Designing a minibinder against a Puniceicoccales glyoxalase

A tryptophan in a loop, its broad indole ring accompanied by several methionines, marks this site on a glyoxalase from Puniceicoccales. The binder is a 67-residue miniprotein. All the structures here, and all the effects on binding, come from computational prediction and not from experiment.

Target sequence: MSRPNNPVGWFEIPVTDMARAKSFYETVFKVKLEDSRMENFDLAMFPMEEKAPGSPGCLIKGEICIPSQDGVLIYFTTPDLDSTIQCASDNHGTVLLNRTGIGEYGFIAILLDTEGNRIGLHACD

Starting binder: SKFSRSFLRFLLIVLMRKYAAMRQRGEEDDDAPVEVEAQVKGKDMVFRFTRRSLRRAIRLLRRRLRQ

Structure prediction before any mutation:
């Protein structure tokens, strides 16, 4: 018996400077990324929590991995939206949309990471 | 135990792309070689397969990553 899956199984965030990007994401989201290289790609992989909601993914550097404000917007879940926004600002991120209520689903923000990608934040409060 | 689940997930994607490319070019020799170059914890590694063992590795990784 299998349960339904959300269709996203993996995400990749393109980066041009892996050290800079790792510093931003590790500090802002309080995680440790695992370095790897495979084929022509440098990777920094988010921890994959078995049976947890959400999708695993990585930061990825390679010839075809070009950061853009026109890319897919990935929302990260945070327990403290205001703290996460402030931490991102203190670590060279840019706030594009500050804390915004979305009704019963809580609050969001949209940032620009150090590489030029838009990323979203979501918190229940 | 030596490799994180995140690493194995990306490896699986790479292996599936390699196998798909073999099929697209019509490679049917089960002994045809396939390699994946990687670096793990600063150590260079090469994963070597045949077409046959690549198919098996894909199945095993899919099973492991579902559980």
């Amino acid at each position: 018996m299998s349960r339904p899956n959300n269709p996203v199984g993996w995400f990749e965030i393109p980066v041009t400077d892996m050290a800079r990007a790792k510093s931003f994401y590790e500090t802002v989201f309080k995680v440790k990324l695992e370095d790897s290289r495979m084929e022509n790609f440098d990777l920094a992989m988010f921890p994959m929590e078995e049976k947890a909601p959400g999708s695993p993914g990585c930061l990825i550097k390679g010839e075809i991995c070009i950061p853009s404000q026109d890319g897919v917007l990935i929302y990260f879940t945070t327990p403290d939206l205001d703290s996460t926004i402030q931490c991102a600002s203190d670590n060279h991120g840019t706030v594009l949309l500050n804390r915004t209520g979305i009704g019963e689903y809580g609050f969001i923000a949209i940032l620009l990471d150090t590489e030029g990608n838009r990323i979203g934040l979501h918190a229940c409060d | 135990s030596k490799f994180s689940r995140s690493f194995l997930r990306f490896l699986l994607i790479v292996l599936m792309r390699k196998y798909a490319a073999m099929r697209q070019r019509g490679e049917e020799d089960d002994d045809a070689p396939v390699e994946v170059e990687a670096q793990v914890k600063g150590k260079d590694m090469v994963f070597r397969f045949t077409r046959r063992s690549l198919r098996r590795a894909i199945r095993l990784l899919r099973r492991r990553l579902r559980q």

At the start, the binder's first helix lies across the target's Trp10, Met38, Leu43, Met45 and Met48, while a binder strand pairs with the target's backbone from Ser36 to Glu39. Each variant is built on the best design so far, called the working design, and compared with it. Edits are always to the binder.

Q: What happens with serine 6 to glutamine and phenylalanine 10 to arginine in the first helix, plus valine 40 to tyrosine in the strand?

A: The modelled interface improves greatly, and all three edits enter the working design. Arg10 keeps the phenylalanine's contacts with the target's Trp10, Met38 and Leu43, gives up Ile60, and forms a salt bridge with Glu12. Arginine plausibly suits this spot because its long stem can lie against nonpolar groups while its tip meets an acid. Gln6 reaches the target's Pro47 but loses a hydrogen bond to the Phe46 backbone, and Tyr40 settles against the target's Glu34. The credit cannot be divided from this variant alone.

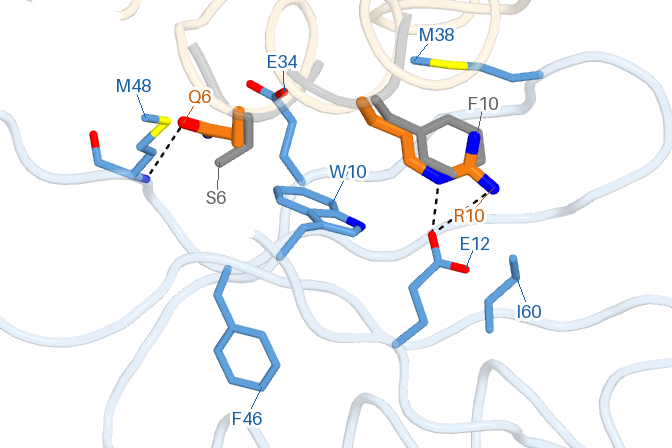
Phenylalanine 10 to arginine and serine 6 to glutamine, with old side chains gray, new ones orange, and target residues including Trp10, Glu12 and Met48 blue. Here and below, any dashes link polar atoms that lie close in one sampled model; the discussion ignores those that don't recur across predictions.

Q: How does the helix respond to arginine 5 to serine with arginine 10 to leucine?

A: This is a much poorer predicted binder. Leu10 keeps the nonpolar contacts and adds the target's Met45, but cannot form the Glu12 salt bridge. Ser5 gains a hydrogen bond to the target's Glu50, while the binder's Gln6 loses its hold on Pro47 and the Met48 backbone.

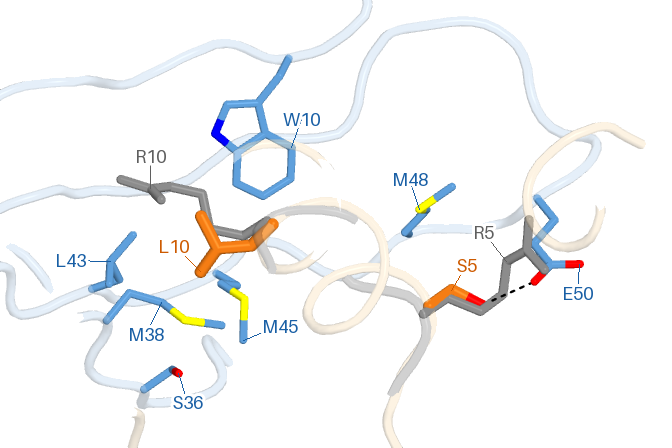
Arginine 10 to leucine and arginine 5 to serine near the target's Trp10, Met45, Met48 and Glu50.

Q: What about arginine 9 to tyrosine in the helix and tyrosine 40 to glutamine in the strand?

A: The pair is computed to be unfavorable. Like the arginine, Tyr9 hydrogen-bonds to the target's Gly9 backbone and touches Trp10 and Met48. Gln40 replaces the ring's packing against the target's Glu34 with a hydrogen bond. With so much preserved, the contacts offer no clear explanation.

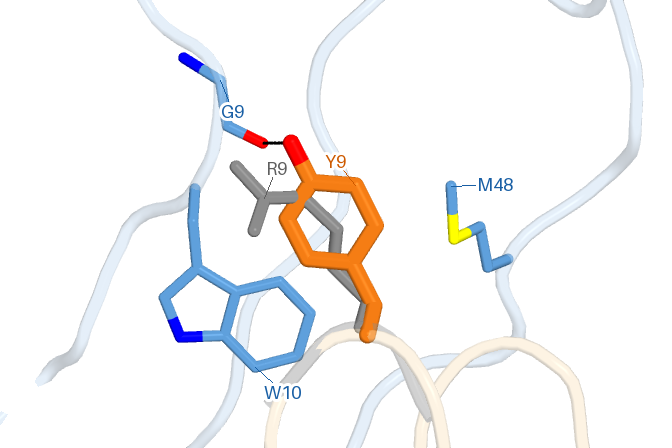
Arginine 9 to tyrosine beside the target's Gly9, Trp10 and Met48.

Q: What follows from arginine 5 to serine and glutamine 6 to serine, both early in the helix?

A: The modelled interface deteriorates. Ser5 hydrogen-bonds to the target's Glu50 but no longer packs against it. Ser6 trades the target's Pro47 and the Met48 backbone bond for Trp10 and a bond to the Phe46 backbone. Short side chains may cover this loop less well, though either edit could be responsible.

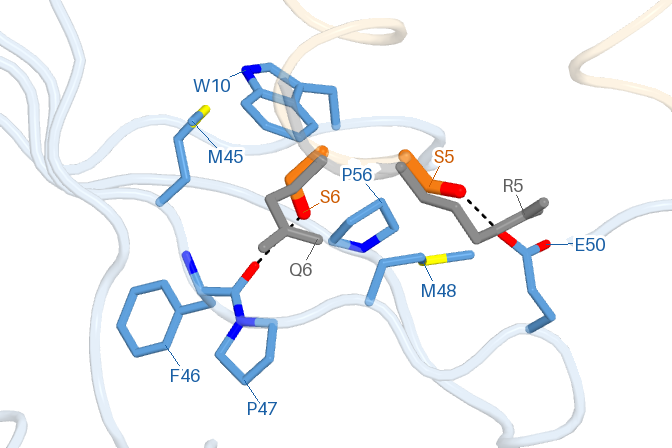
Glutamine 6 to serine and arginine 5 to serine near the target's Phe46, Pro47, Met48 and Glu50.

Q: What is the effect of glutamine 39 to glutamate in the strand, with glutamine 67 to arginine at the chain's end?

A: Predicted binding is essentially unchanged, and neither edit is kept. The binder's new Glu39 makes the same hydrogen bonds to the target's Ser36 and Arg37, using backbone atoms that both residues share, and no salt bridge to Arg37 appears. Arg67 only grazes the target's Glu50 and Lys51.

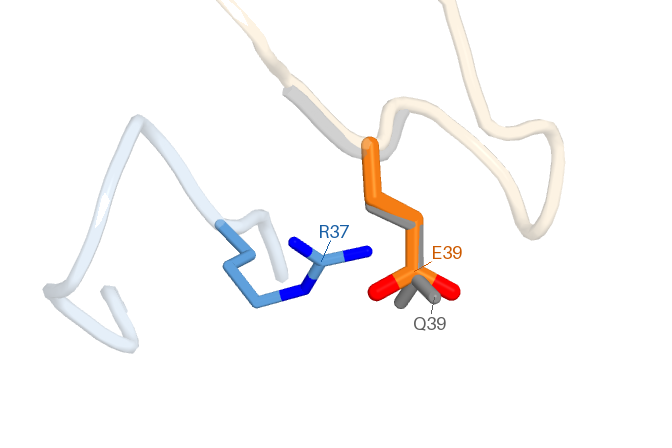
Glutamine 39 to glutamate next to the target's Arg37.

Q: How do arginine 9 to alanine, arginine 10 to methionine and valine 14 to lysine fare together in the helix?

A: They are computed to be strongly unfavorable, and the binder can no longer be placed reliably, so its new contacts are unknown. The edits remove the side chains that bonded to the target's Gly9 and Glu12, and put a charge where valine met the target's nonpolar Met38. Any of these could contribute.

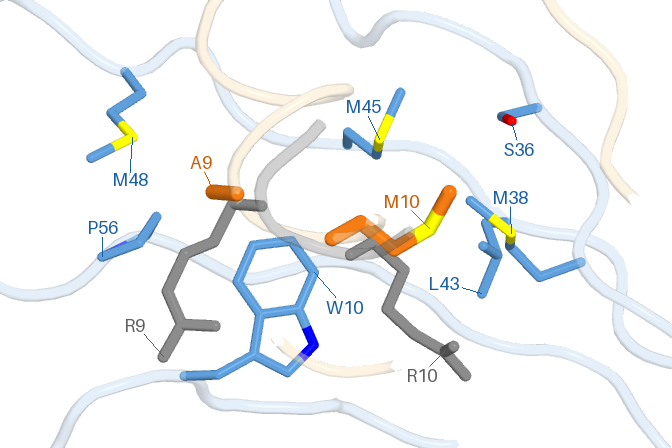
Arginine 10 to methionine and arginine 9 to alanine, with the target's Trp10, Met38 and Met48.

Q: And arginine 10 to glutamine, leucine 11 to phenylalanine and tyrosine 40 to serine?

A: A far poorer predicted binder results, with an uncertain position on the target. Glutamine lacks the charge that paired with the target's Glu12, phenylalanine adds rigid bulk where leucine touched Met38, and serine removes the ring that lay against Glu34. Their separate costs cannot be read here.

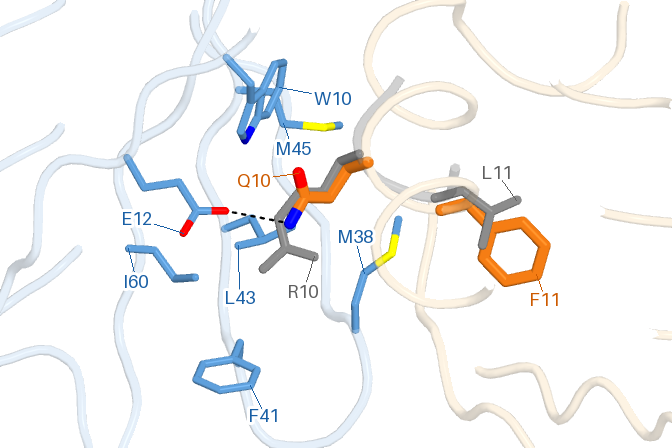
Arginine 10 to glutamine and leucine 11 to phenylalanine, with the target's Trp10, Glu12 and Met38.

Q: What comes of phenylalanine 7 to leucine in the helix, with glutamate 37 to valine and alanine 38 to proline in the strand?

A: The modelled interface deteriorates sharply, leaving no trustworthy arrangement of the two chains. Before the edits, the binder's Phe7 touched the target's Ser36, Met38 and Met45, its Glu37 paired with the Glu39 backbone, and its Ala38 touched Met38. Proline lacks a backbone NH and tends to distort strands, making it a plausible but unproven cause.

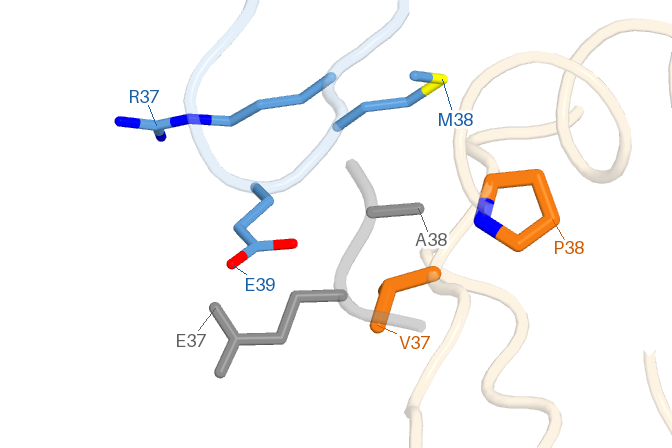
Glutamate 37 to valine and alanine 38 to proline beside the target's Arg37, Met38 and Glu39.

Q: How does the design fare with arginine 10 to tyrosine and glutamate 37 to phenylalanine?

A: It becomes a poorer predicted binder. Tyr10 still touches the target's Trp10, Met38 and Leu43, and Phe37 preserves the backbone bonds to the target's Glu39. The missing Glu12 salt bridge is the likeliest cost, although the binder's Gln39 also stops packing against the target's Arg37.

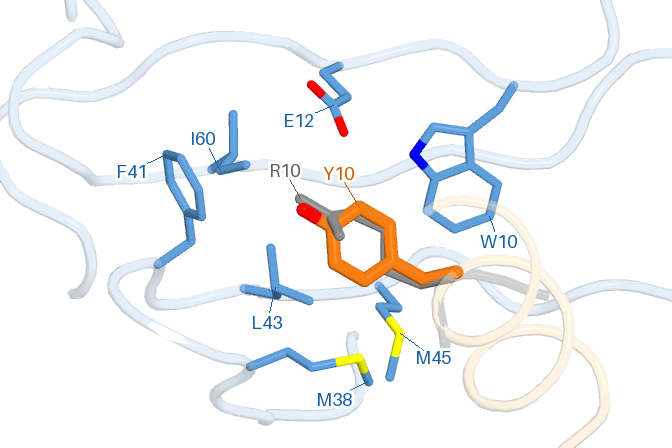
Arginine 10 to tyrosine among the target's Trp10, Glu12, Met38 and Leu43.

Q: What about arginine 9 to phenylalanine, with glutamate 35 to isoleucine and glutamate 37 to threonine in the strand?

A: This combination is computed to be unfavorable. Phe9 stays against the target's Trp10 and Met48 but has no donor for the hydrogen bond to Gly9. Ile35 remains on the fringe, and Thr37 adds a hydrogen bond to the target's Glu39. Losing the Gly9 bond may matter, but the earlier Tyr9 variant kept it and also fell behind.

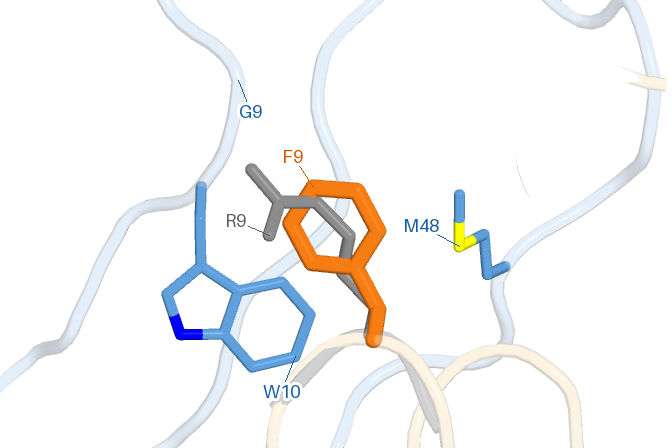
Arginine 9 to phenylalanine beside the target's Gly9, Trp10 and Met48.

Q: What does leucine 11 to methionine do by itself in the helix?

A: The modelled interface improves, and Met11 joins the working design. Both side chains touch the target's Met38, so no new partner explains the gain. Unbranched, flexible methionine may simply fit that neighbor more closely.

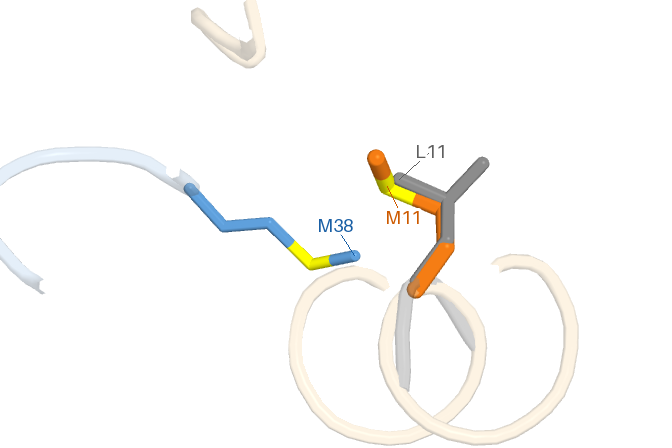
Leucine 11 to methionine against the target's Met38.

Q: What happens when glutamine 6 to serine accompanies arginine 10 to phenylalanine?

A: Restoring these starting residues is computed to be highly unfavorable, and the binder's placement becomes doubtful. The edits remove the glutamine that spanned the target's Glu34, Met45, Pro47 and Met48, and the arginine that reached Glu12. This suggests that Tyr40 and Met11 cannot sustain the binder's gains without them.

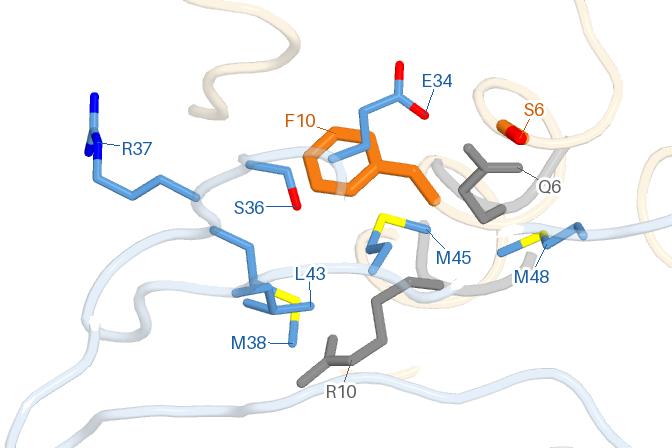
Arginine 10 to phenylalanine and glutamine 6 to serine, with the target's Glu34, Met38, Met45 and Met48.

Q: How do arginine 9 to phenylalanine, arginine 10 to histidine and methionine 11 to arginine work out?

A: The variant is a much poorer predicted binder. The packing partners persist, but Phe9 loses the bond to the target's Gly9, and His10, shorter than arginine and mostly neutral, loses the Glu12 salt bridge. Arg11 touches the target's Met38 without replacing that charge pair. The binder's Gln39 also drops its bond to the target's Ser36.

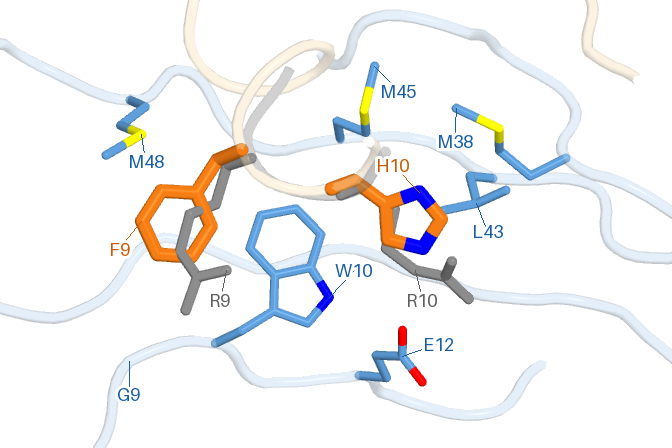
Arginine 10 to histidine and arginine 9 to phenylalanine near the target's Gly9, Trp10 and Glu12.

Q: What results from arginine 5 to leucine in the helix and glutamate 37 to lysine in the strand?

A: The pair is computed to be favorable, and both edits pass into the working design. Leu5 keeps the contacts with the target's Met48 and Glu50, and Lys37 keeps the backbone bonds to the target's Glu39. In the binder's second helix, Arg64 gains a salt bridge to Glu50, while its Phe7 loses touch with the target's Ser36. Leucine may suit the methionine, and lysine may ease repulsion near Glu39, but neither is tested alone.

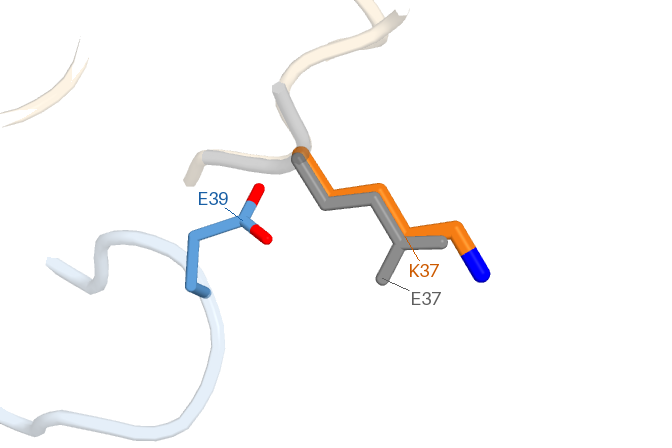
Glutamate 37 to lysine beside the target's Glu39.

Q: What does arginine 10 to methionine do alone?

A: The modelled interface deteriorates greatly. Met10 still meets the target's Trp10, Met38 and Leu43, but the Glu12 salt bridge disappears, and the binder's Ala38 leaves Met38. New hydrogen bonds from the binder's Gln6 and Tyr40 to the target's Glu34 do not compensate. A long nonpolar chain apparently supplies only part of what arginine offers.

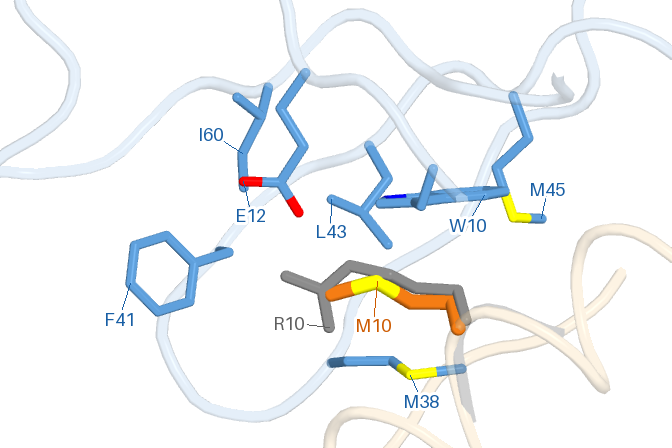
Arginine 10 to methionine among the target's Trp10, Glu12, Met38 and Leu43.

Q: What does arginine 10 to glutamine do alone?

A: It is computed to be strongly unfavorable. Gln10 keeps the same packing partners and hydrogen-bonds to the target's Trp10, yet forms no salt bridge with Glu12. The binder's strand also loses contacts with the target's Ser36 and Met38. Neutral polarity seems a poor substitute for a charge that reaches the glutamate.

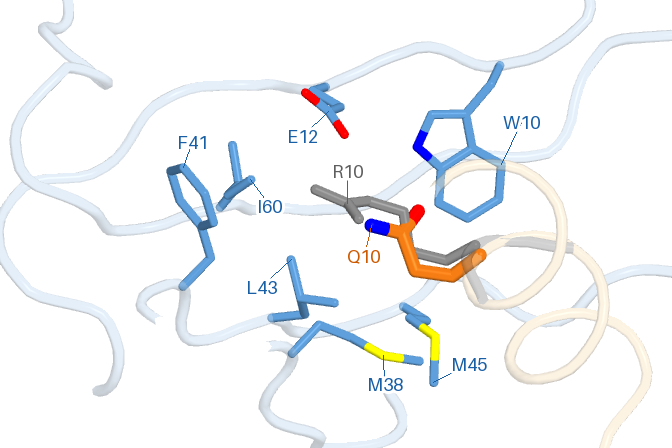
Arginine 10 to glutamine among the target's Trp10, Glu12, Met38 and Leu43.

The best design overall carries Leu5, Gln6, Arg10, Met11, Lys37 and Tyr40. It is a far better predicted binder than the starting design, and its interface is modelled with confidence.

Final binder: SKFSLQFLRRMLIVLMRKYAAMRQRGEEDDDAPVEVKAQYKGKDMVFRFTRRSLRRAIRLLRRRLRQ

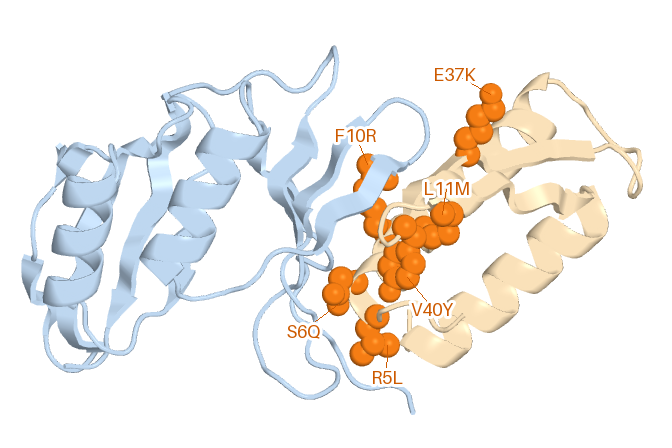
The whole final complex, with the target pale blue, the binder pale orange, and side chains that differ from the start as orange spheres.

The predictions most clearly favor arginine at binder position 10, lying against the target's Trp10, Met38 and Leu43 and pairing with Glu12. Every variant that replaces it falls behind, whether the substitute is aliphatic, aromatic or polar. Around it they favor nonpolar cover for the target's Met38, with methionine preferred to leucine at binder position 11, alongside the retained Phe7 and Val14.

On less direct evidence from combined edits, they favor the binder's Arg9 at the target's Gly9 and Trp10, its Leu5 and Gln6 at the loop around Met48, and its Tyr40 against Glu34. Binder positions 37 to 39 hydrogen-bond mainly through their backbone, so they appear to need an intact strand, with lysine at 37 beside the target's Glu39. The predictions argue above all against losing the charge at binder position 10, and more tentatively against serines at 5 and 6, aromatic rings at 9 and proline in the strand.